User: The target is a DinB-like domain-containing protein from Polymorphospora.

Target sequence: MTTKCDKCGYGYHEVKSPELANRIRAFGPLFRGVLVGVDPRIVHRRPAPDEYSAIENVLHVADVMRQQHNRIWLMLVHDEPEVVPVPGDDSLVNAAYQNFDLETALDGLTEASTALADAIEDLRDEEWSYTAVLHFPYRSVRNIDWVVRDAIHEGVHHLIDTRRSLTP

Starting nanobody, numbered sequentially: QVQLVESGGGLVQPGGRLRLSCAASGFGGYIKYMQWYRQSPGTERELVAAIHNGDGEIDYGDSVKGRFTISRDNAKTTVYLEMNSLKPEDTATYYCSAVRYSKRYWGRGTQVTVSS

Structure prediction before any mutation:
């Protein structure tokens, strides 16, 4: 059964493989376009205690792109590696994000997204099926195709949340 | 504020059935995973069932496959656990869990006791 995300309409299985790299590469410009000219105080403001500010969303998506890129590398060089959970979970809720300026955050997102997109363009057809054992939030076996599509879905939701964070 | 509230637990005889519900509230947006875990005294909390809201993929713990079914209400952020063919070994506190932004949230749990 084909399913779509209730909140954003993203269908994990609807994006064709040749389009995946382009979708990832687009996040830099997309976030930058949403945030151009926005008051720095609004960019840094969390809309609720458990909800990210705009800059936190940008930084988090950059981390997701780096994490997924690293997972793909591990899956290419090892047979079904065990992927140890890395910071990008609850520990990233700390105030470290408050020290970034927006331009640095957006440059980091563009760099991370471009690197992941380039890596995806280099994948051979059989490599998309290579697997890893992921451990967060529970133990599951996922292939590179899933890892890439998950990165896109994270980007989409964080972009939506970024737009939402800008409204009073 | 974020809340997960379980309901539907109780006492049931072996071979019986129960339906658990978990209502999520206070989340500002997309909840990536919703899950059921359980824990008996002296044991570690174990996965019972999970649904990935992005792709609809469902996973079950080995001991409950074929007997338990996870589902959710698309109009609300409520997840269900249909428990059939219950065994004394299923006796535990059942916890709802949700994941958003790589952060995990827990409910307070509901007791399920399977006993003659």
């Amino acid at each position: 059964m084909t399913t779509k995300c209730d909140k954003c309409g993203y269908g994990y299985h609807e994006v064709k493989s040749p389009e995946l790299a382009n979708r990832i590469r687009a996040f830099g410009p997309l976030f930058r376009g949403v945030l151009v000219g926005v008051d720095p105080r609004i960019v840094h403001r969390r809309p609720a205690p458990d909800e990210y500010s705009a800059i936190e969303n940008v930084l988090h998506v950059a981390d997701v792109m780096r994490q997924q890129h690293n997972r793909i590398w591990l899956m290419l060089v090892h047979d079904e590696p065990e992927v140890v959970p890395v910071p990008g979970d609850d520990s990233l809720v700390n105030a470290a994000y408050q020290n970034f300026d927006l331009e640095t955050a957006l440059d980091g997102l563009t760099e991370a997204s471009t690197a992941l997109a380039d890596a995806i363009e280099d994948l051979r057809d059989e490599e998309w099926s290579y697997t890893a054992v992921l451990h967060f939030p529970y133990r599951s076996v996922r292939n590179i195709d899933w890892v890439v599509r998950d990165a896109i879905h994270e980007g989409v939701h964080h972009l939506i949340d970024t737009r939402r964070s800008l409204t009073p | 504020q974020v809340q997960l509230v379980e309901s539907g637990g109780g006492l049931v005889q072996p071979g019986g059935r129960l339906r658990l519900s978990c209502a999520a509230s206070g989340f500002g947006g997309y909840i990536k995973y919703m899950q059921w875990y359980r824990q008996s005294p002296g044991t570690e909390r174990e996965l019972v069932a999970a649904i990935h809201n992005g792709d609809g993929e469902i996973d079950y713990g080995d001991s409950v496959k074929g007997r338990f079914t996870i589902s959710r209400d698309n109009a609300k952020t409520t997840v269900y656990l249909e428990m059939n063919s219950l065994k004394p070994e299923d006796t535990a506190t059942y916890y709802c869990s949700a994941v958003r932004y790589s952060k995990r949230y827990w409910g307070r749990g509901t007791q399920v006791t399977v006993s003659s």

Reply: All structures and binding effects here are computed, not measured, and may be mistaken.

User: Binder Y33 rests against target P137 and Y138, while S102 grazes target H60, G88, D90 and F136. What do Y33->W and S102->Y do?

Reply: The mutant underperforms badly in silico. It has no reliable pose, so neither substitution can be singled out.

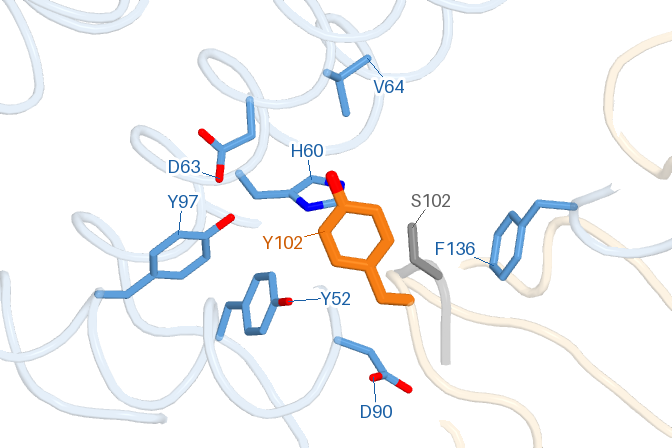
S102->Y near target H60, D90 and F136, with the old side chain gray, the new one orange and target residues blue. Dashes in these pictures mark polar contacts in a single prediction; the discussion ignores those that don't recur across predictions.

User: What about S102->W with Y30->I? Binder Y30 lies against target C5, K7, H153 and H157, hydrogen-bonding to H153.

Reply: The predicted loss is large, again without a dependable pose. Isoleucine lacks tyrosine's ring and hydroxyl, which may matter beside those histidines.

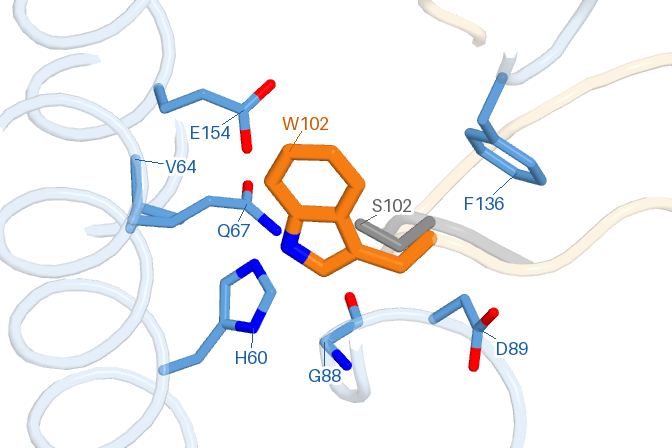
S102->W, overlaid on the earlier pose, near target H60, V64 and F136.

User: And F27->I with G29->A? Binder F27 only brushes target E51, and G29 brushes K7 and R164.

Reply: This is a poorer predicted binder. I27 has no steady contact, and A29 grazes target E51 and D161. Binder R100 gains a hydrogen bond to target D50's backbone but loses its salt bridges to E51 and D161, and binder G28 loses its bond to E51. Perhaps the loop's shape positions these neighbors.

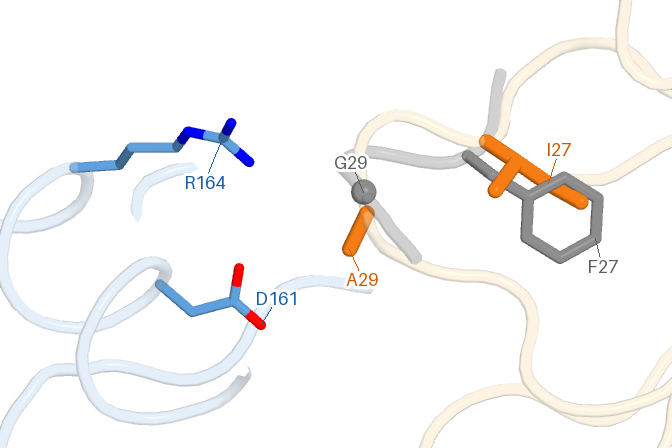
F27->I and G29->A, with target D161 and R164.

User: Binder A50 sits against target Y138. How does A50->I fare with S102->P?

Reply: The calculation strongly disfavors it and finds no credible pose. Isoleucine might crowd target Y138, or proline might distort CDR3.

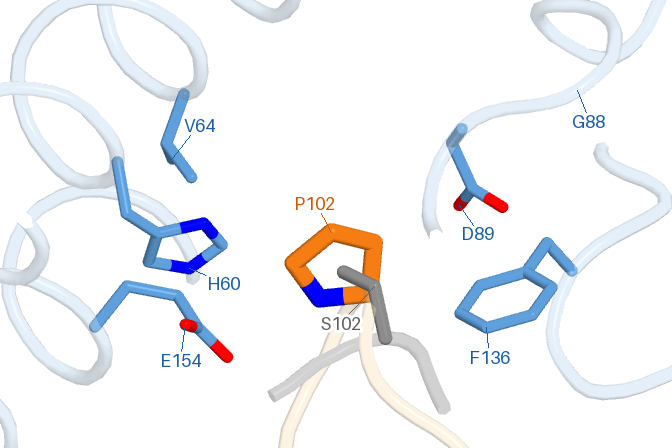
S102->P near target H60, G88 and F136.

User: Suppose Y33->W comes with R100->Q, where the binder's arginine forms salt bridges with target E51 and D161?

Reply: That is predicted to be very damaging. W33 still meets target P137 and Y138, but Q100 finds no lasting partner. Binder D59 loses its hydrogen bond to target Y138, and Y101 its packing against D161. Removing a positive charge from an acidic patch is the likelier cause.

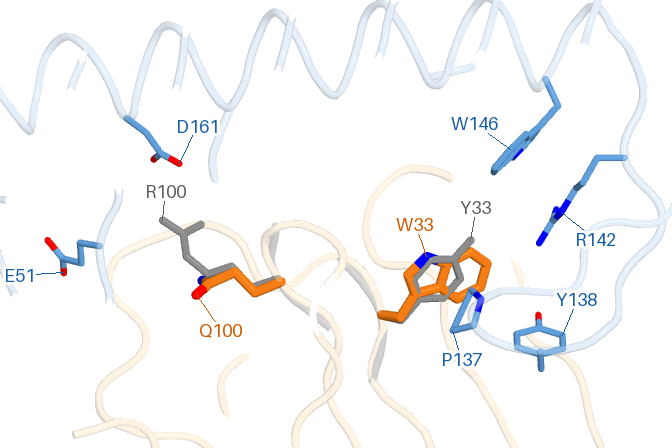
Y33->W and R100->Q, with target E51, P137, Y138 and D161.

User: Binder D59 touches and hydrogen-bonds to target Y138. What of D59->F, plus Y30->D by the target's histidines?

Reply: The mutant is a far poorer predicted binder, with no trustworthy pose. Losing the ring at 30 or the polar group at 59 could be responsible.

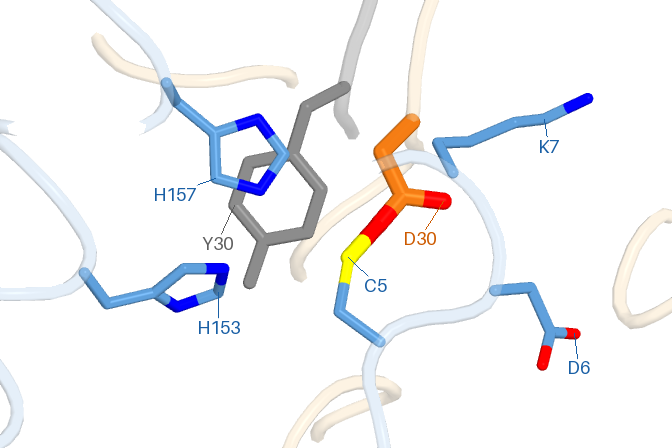
Y30->D near target C5, K7, H153 and H157.

User: Binder H52 contacts target Y12, while R104 lies against target P137 and bonds to its backbone. What about H52->I and R104->M?

Reply: They underperform heavily in silico. With the pose uncertain, contacts cannot explain why.

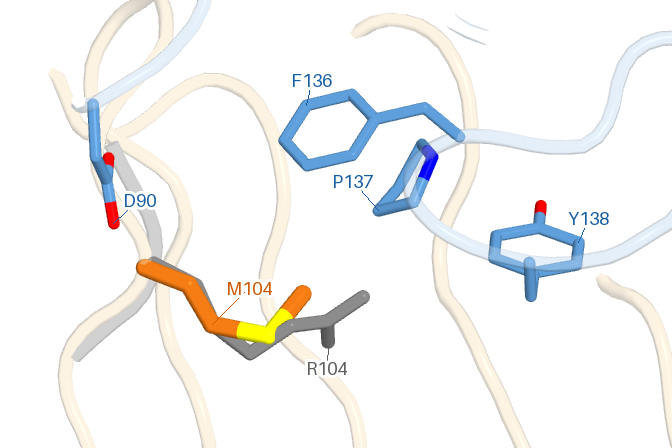
R104->M, overlaid on the earlier pose, near target F136, P137 and Y138.

User: And Y33->W with R104->Q, both at positions touching target P137?

Reply: The calculation favors this mutant, which becomes the current lead. W33 keeps target P137 and Y138, Q104 settles against F136, and binder V2 reaches target D50. The broader ring may suit this nonpolar patch, though neither substitution is isolated. The earlier losses with W33 probably reflect its partners.

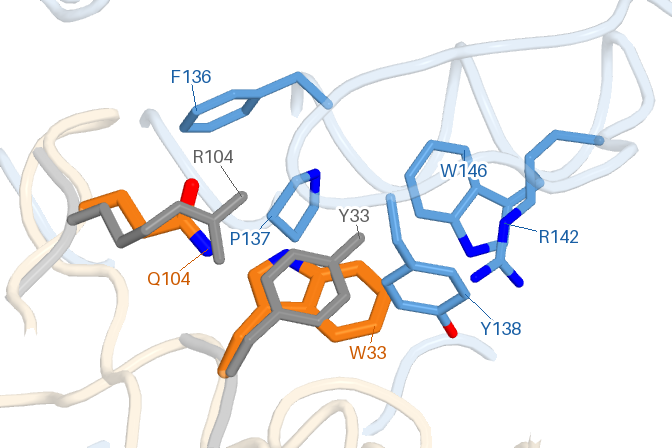
Y33->W and R104->Q beside target F136, P137 and Y138.

User: In the current lead, Y101 hydrogen-bonds to target E51 and D161 and contacts target Y52 and H158. S102 skims target H60, D89 and F136. What do Y101->R and S102->A give?

Reply: A predicted loss. R101 forms a salt bridge with target E51, bonds to D50's backbone and keeps target Y52 and H158, but drops the bond to D161. A102 makes only glancing contact. The charge apparently cannot replace what tyrosine offers.

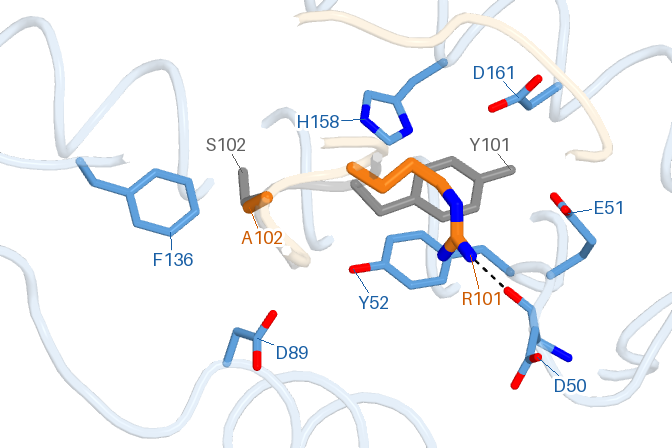
Y101->R and S102->A, with target D50, E51, Y52 and F136.

User: How about Y101->K with D59->T, where binder D59 leans on target Y138?

Reply: This also underperforms in silico. T59 keeps that contact. K101 bonds to target D50's backbone and touches target Y52 and H158, without tyrosine's bonds to E51 and D161. Both cationic mutants suggest that this site prefers tyrosine despite the nearby acids.

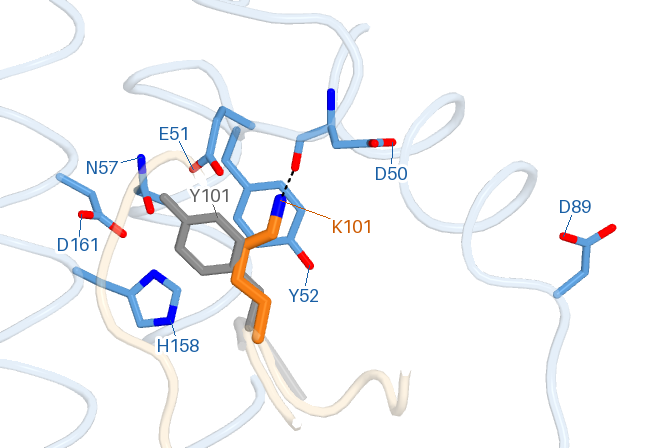
Y101->K among target D50, E51, Y52 and H158.

User: Binder W33 covers target P137 and Y138, and D55 touches target Y12 and hydrogen-bonds to W146. What happens with W33->H and D55->M?

Reply: Predicted binding falls sharply, and the pose shifts. M55 meets target W146, R149, D150 and H153, but H33 holds nothing steadily. Binder Y30 and H52 also lose contacts. The smaller, more polar ring may anchor the binder less well.

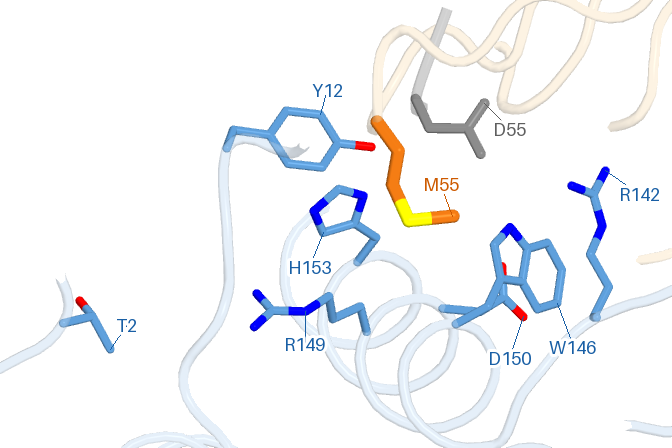
D55->M near target W146, R149, D150 and H153.

User: Binder G28 bonds through its backbone to target E51, and Q104 touches target F136. What about G28->D and Q104->W?

Reply: The pair is strongly disfavored by the calculation. W104 contacts target F136 and P137, but binder Y37 and V99 lose their hold on P137, and V2 leaves target D50. D28 merely grazes target R164. Tryptophan may displace its neighbors, and aspartate may be repelled by E51.

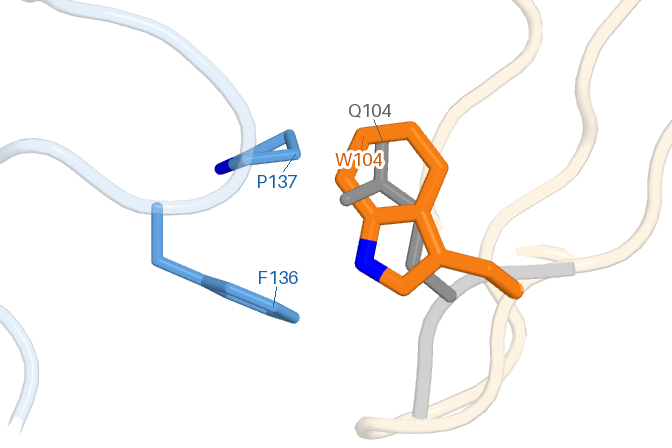
Q104->W beside target F136 and P137.

User: Next are Y30->W, where the tyrosine touches target C5, K7, H153 and H157, and S102->N, where the serine makes little contact.

Reply: This mutant outperforms in silico and is now the current lead. W30 lies along target H153, E154 and H157, giving up C5, K7 and the hydrogen bond. N102 stays loosely engaged. Binder Y101 trades its bond to target E51 for one to N57 and also meets H60. Wider aromatic coverage of the histidines may help, though N102 could contribute.

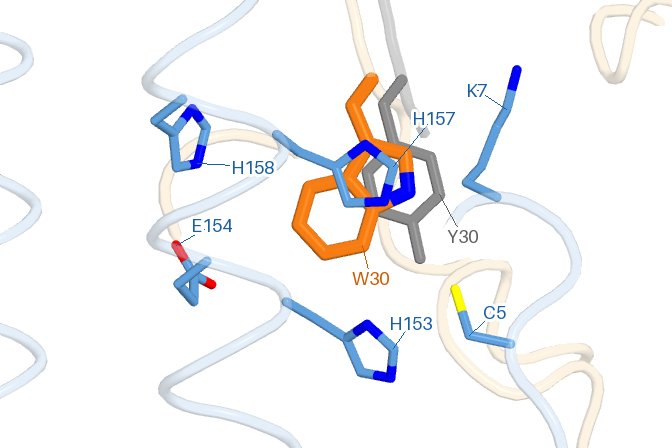
Y30->W beside target H153, E154 and H157.

User: Binder H52 now just skims target W146 and D150, and N102 skims H60, G88, F136 and E154. How do H52->Y and N102->W compare?

Reply: They are predicted to be advantageous, and both join the current lead. Binder Y52 contacts target W146 and H153 and hydrogen-bonds to D150. W102 bonds to target H60 and nestles among D63, V64, V86, D90 and V93. Binder W33 and E57 also engage target W146, though salt bridges to target D6 and D90 disappear. Both rings seem to fill underused space. The earlier loss with W102 may therefore reflect I30 or the different background.

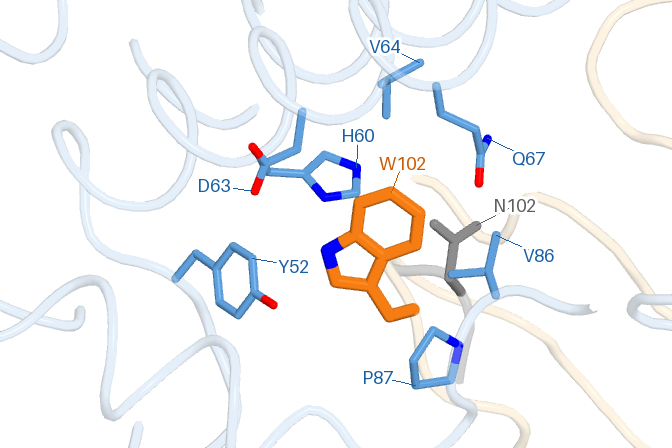
N102->W among target H60, D63, V64 and V86.

User: Binder G54 lightly touches target H153, and Q104 rests on target F136. What follows from G54->T and Q104->L?

Reply: A large predicted loss, although both keep similar contacts. Binder Y52 swaps packing against target H153 for a hydrogen bond, and binder Y101 leaves target N57 for the backbone of target Y52. These changes do not clearly explain so large a drop.

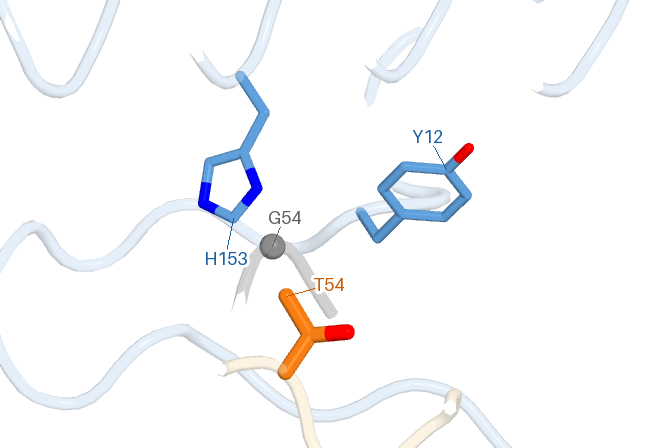
G54->T near target Y12 and H153, with the old binder overlaid on the new pose.

User: And G54->Y with Y52->L, replacing the binder tyrosine that engages target W146, D150 and H153?

Reply: The calculation disfavors them. Y54 contacts target Y12 and H153 and bonds to W146, but L52 keeps only W146, and binder W102 loses target V93. The missing bond to target D150 may matter, or position 54 may need glycine's flexibility.

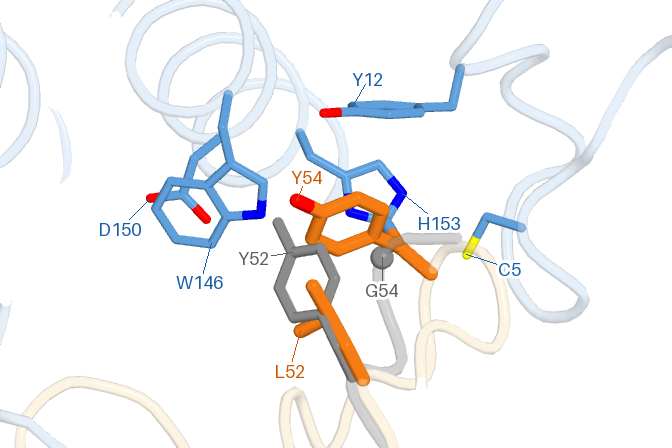
Y52->L and G54->Y, with target Y12, W146, D150 and H153.

User: Binder W30 spans target H153, E154, H157 and H158, and R100 pairs with target E51 and D161. What about W30->S and R100->Q?

Reply: This is a much poorer predicted binder, and it adopts a different pose. S30 has no stable contact, and Q100 only brushes target Y52. It probably loses two anchors at once.

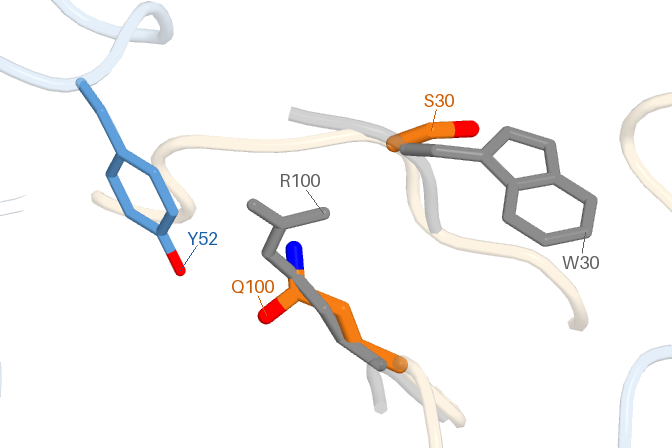
W30->S and R100->Q, with target Y52 and the old binder overlaid on the new pose.

User: Which design is best overall, and what does this target want?

Reply: The best carries Y30->W, Y33->W, H52->Y, S102->W and R104->Q. It is a far better predicted binder than the start, with a confidently modelled interface.

Its sequence: QVQLVESGGGLVQPGGRLRLSCAASGFGGWIKWMQWYRQSPGTERELVAAIYNGDGEIDYGDSVKGRFTISRDNAKTTVYLEMNSLKPEDTATYYCSAVRYWKQYWGRGTQVTVSS

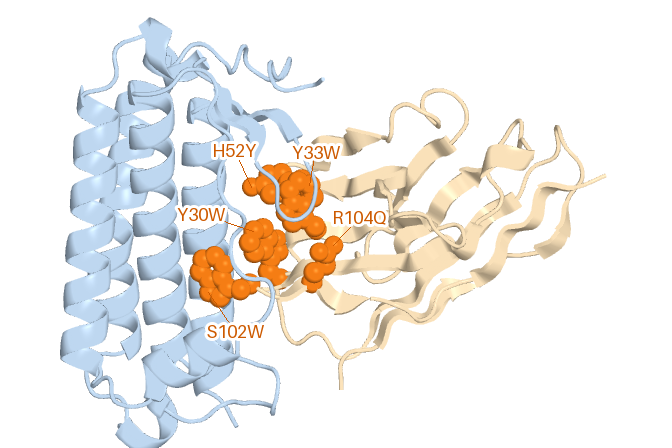
The whole complex, with the target pale blue, the binder pale orange and side chains that differ from the start as orange spheres.

Because substitutions come in pairs, individual preferences are inferences. The predictions favor large aromatics on the binder: W30 along target H153 and H157, W33 over P137, Y138 and W146, and W102 by H60, V64 and V86. They also favor tyrosines that both pack and hydrogen-bond, with binder Y52 reaching target D150 and binder Y101 reaching target N57.

Complementary charges surround these rings. Binder R100 pairs with target E51 and D161, K32 with D150 and E154, and D55, E57 and D59 with the target's R149 or R142. Binder Y37, V99 and Q104 support the contact with target F136 and P137.

The predictions argue against mutants that remove the ring at binder position 30, shrink it at 33, neutralize R100, make 101 cationic, put hydrophobic side chains at 104 or replace the glycines at 28, 29 and 54.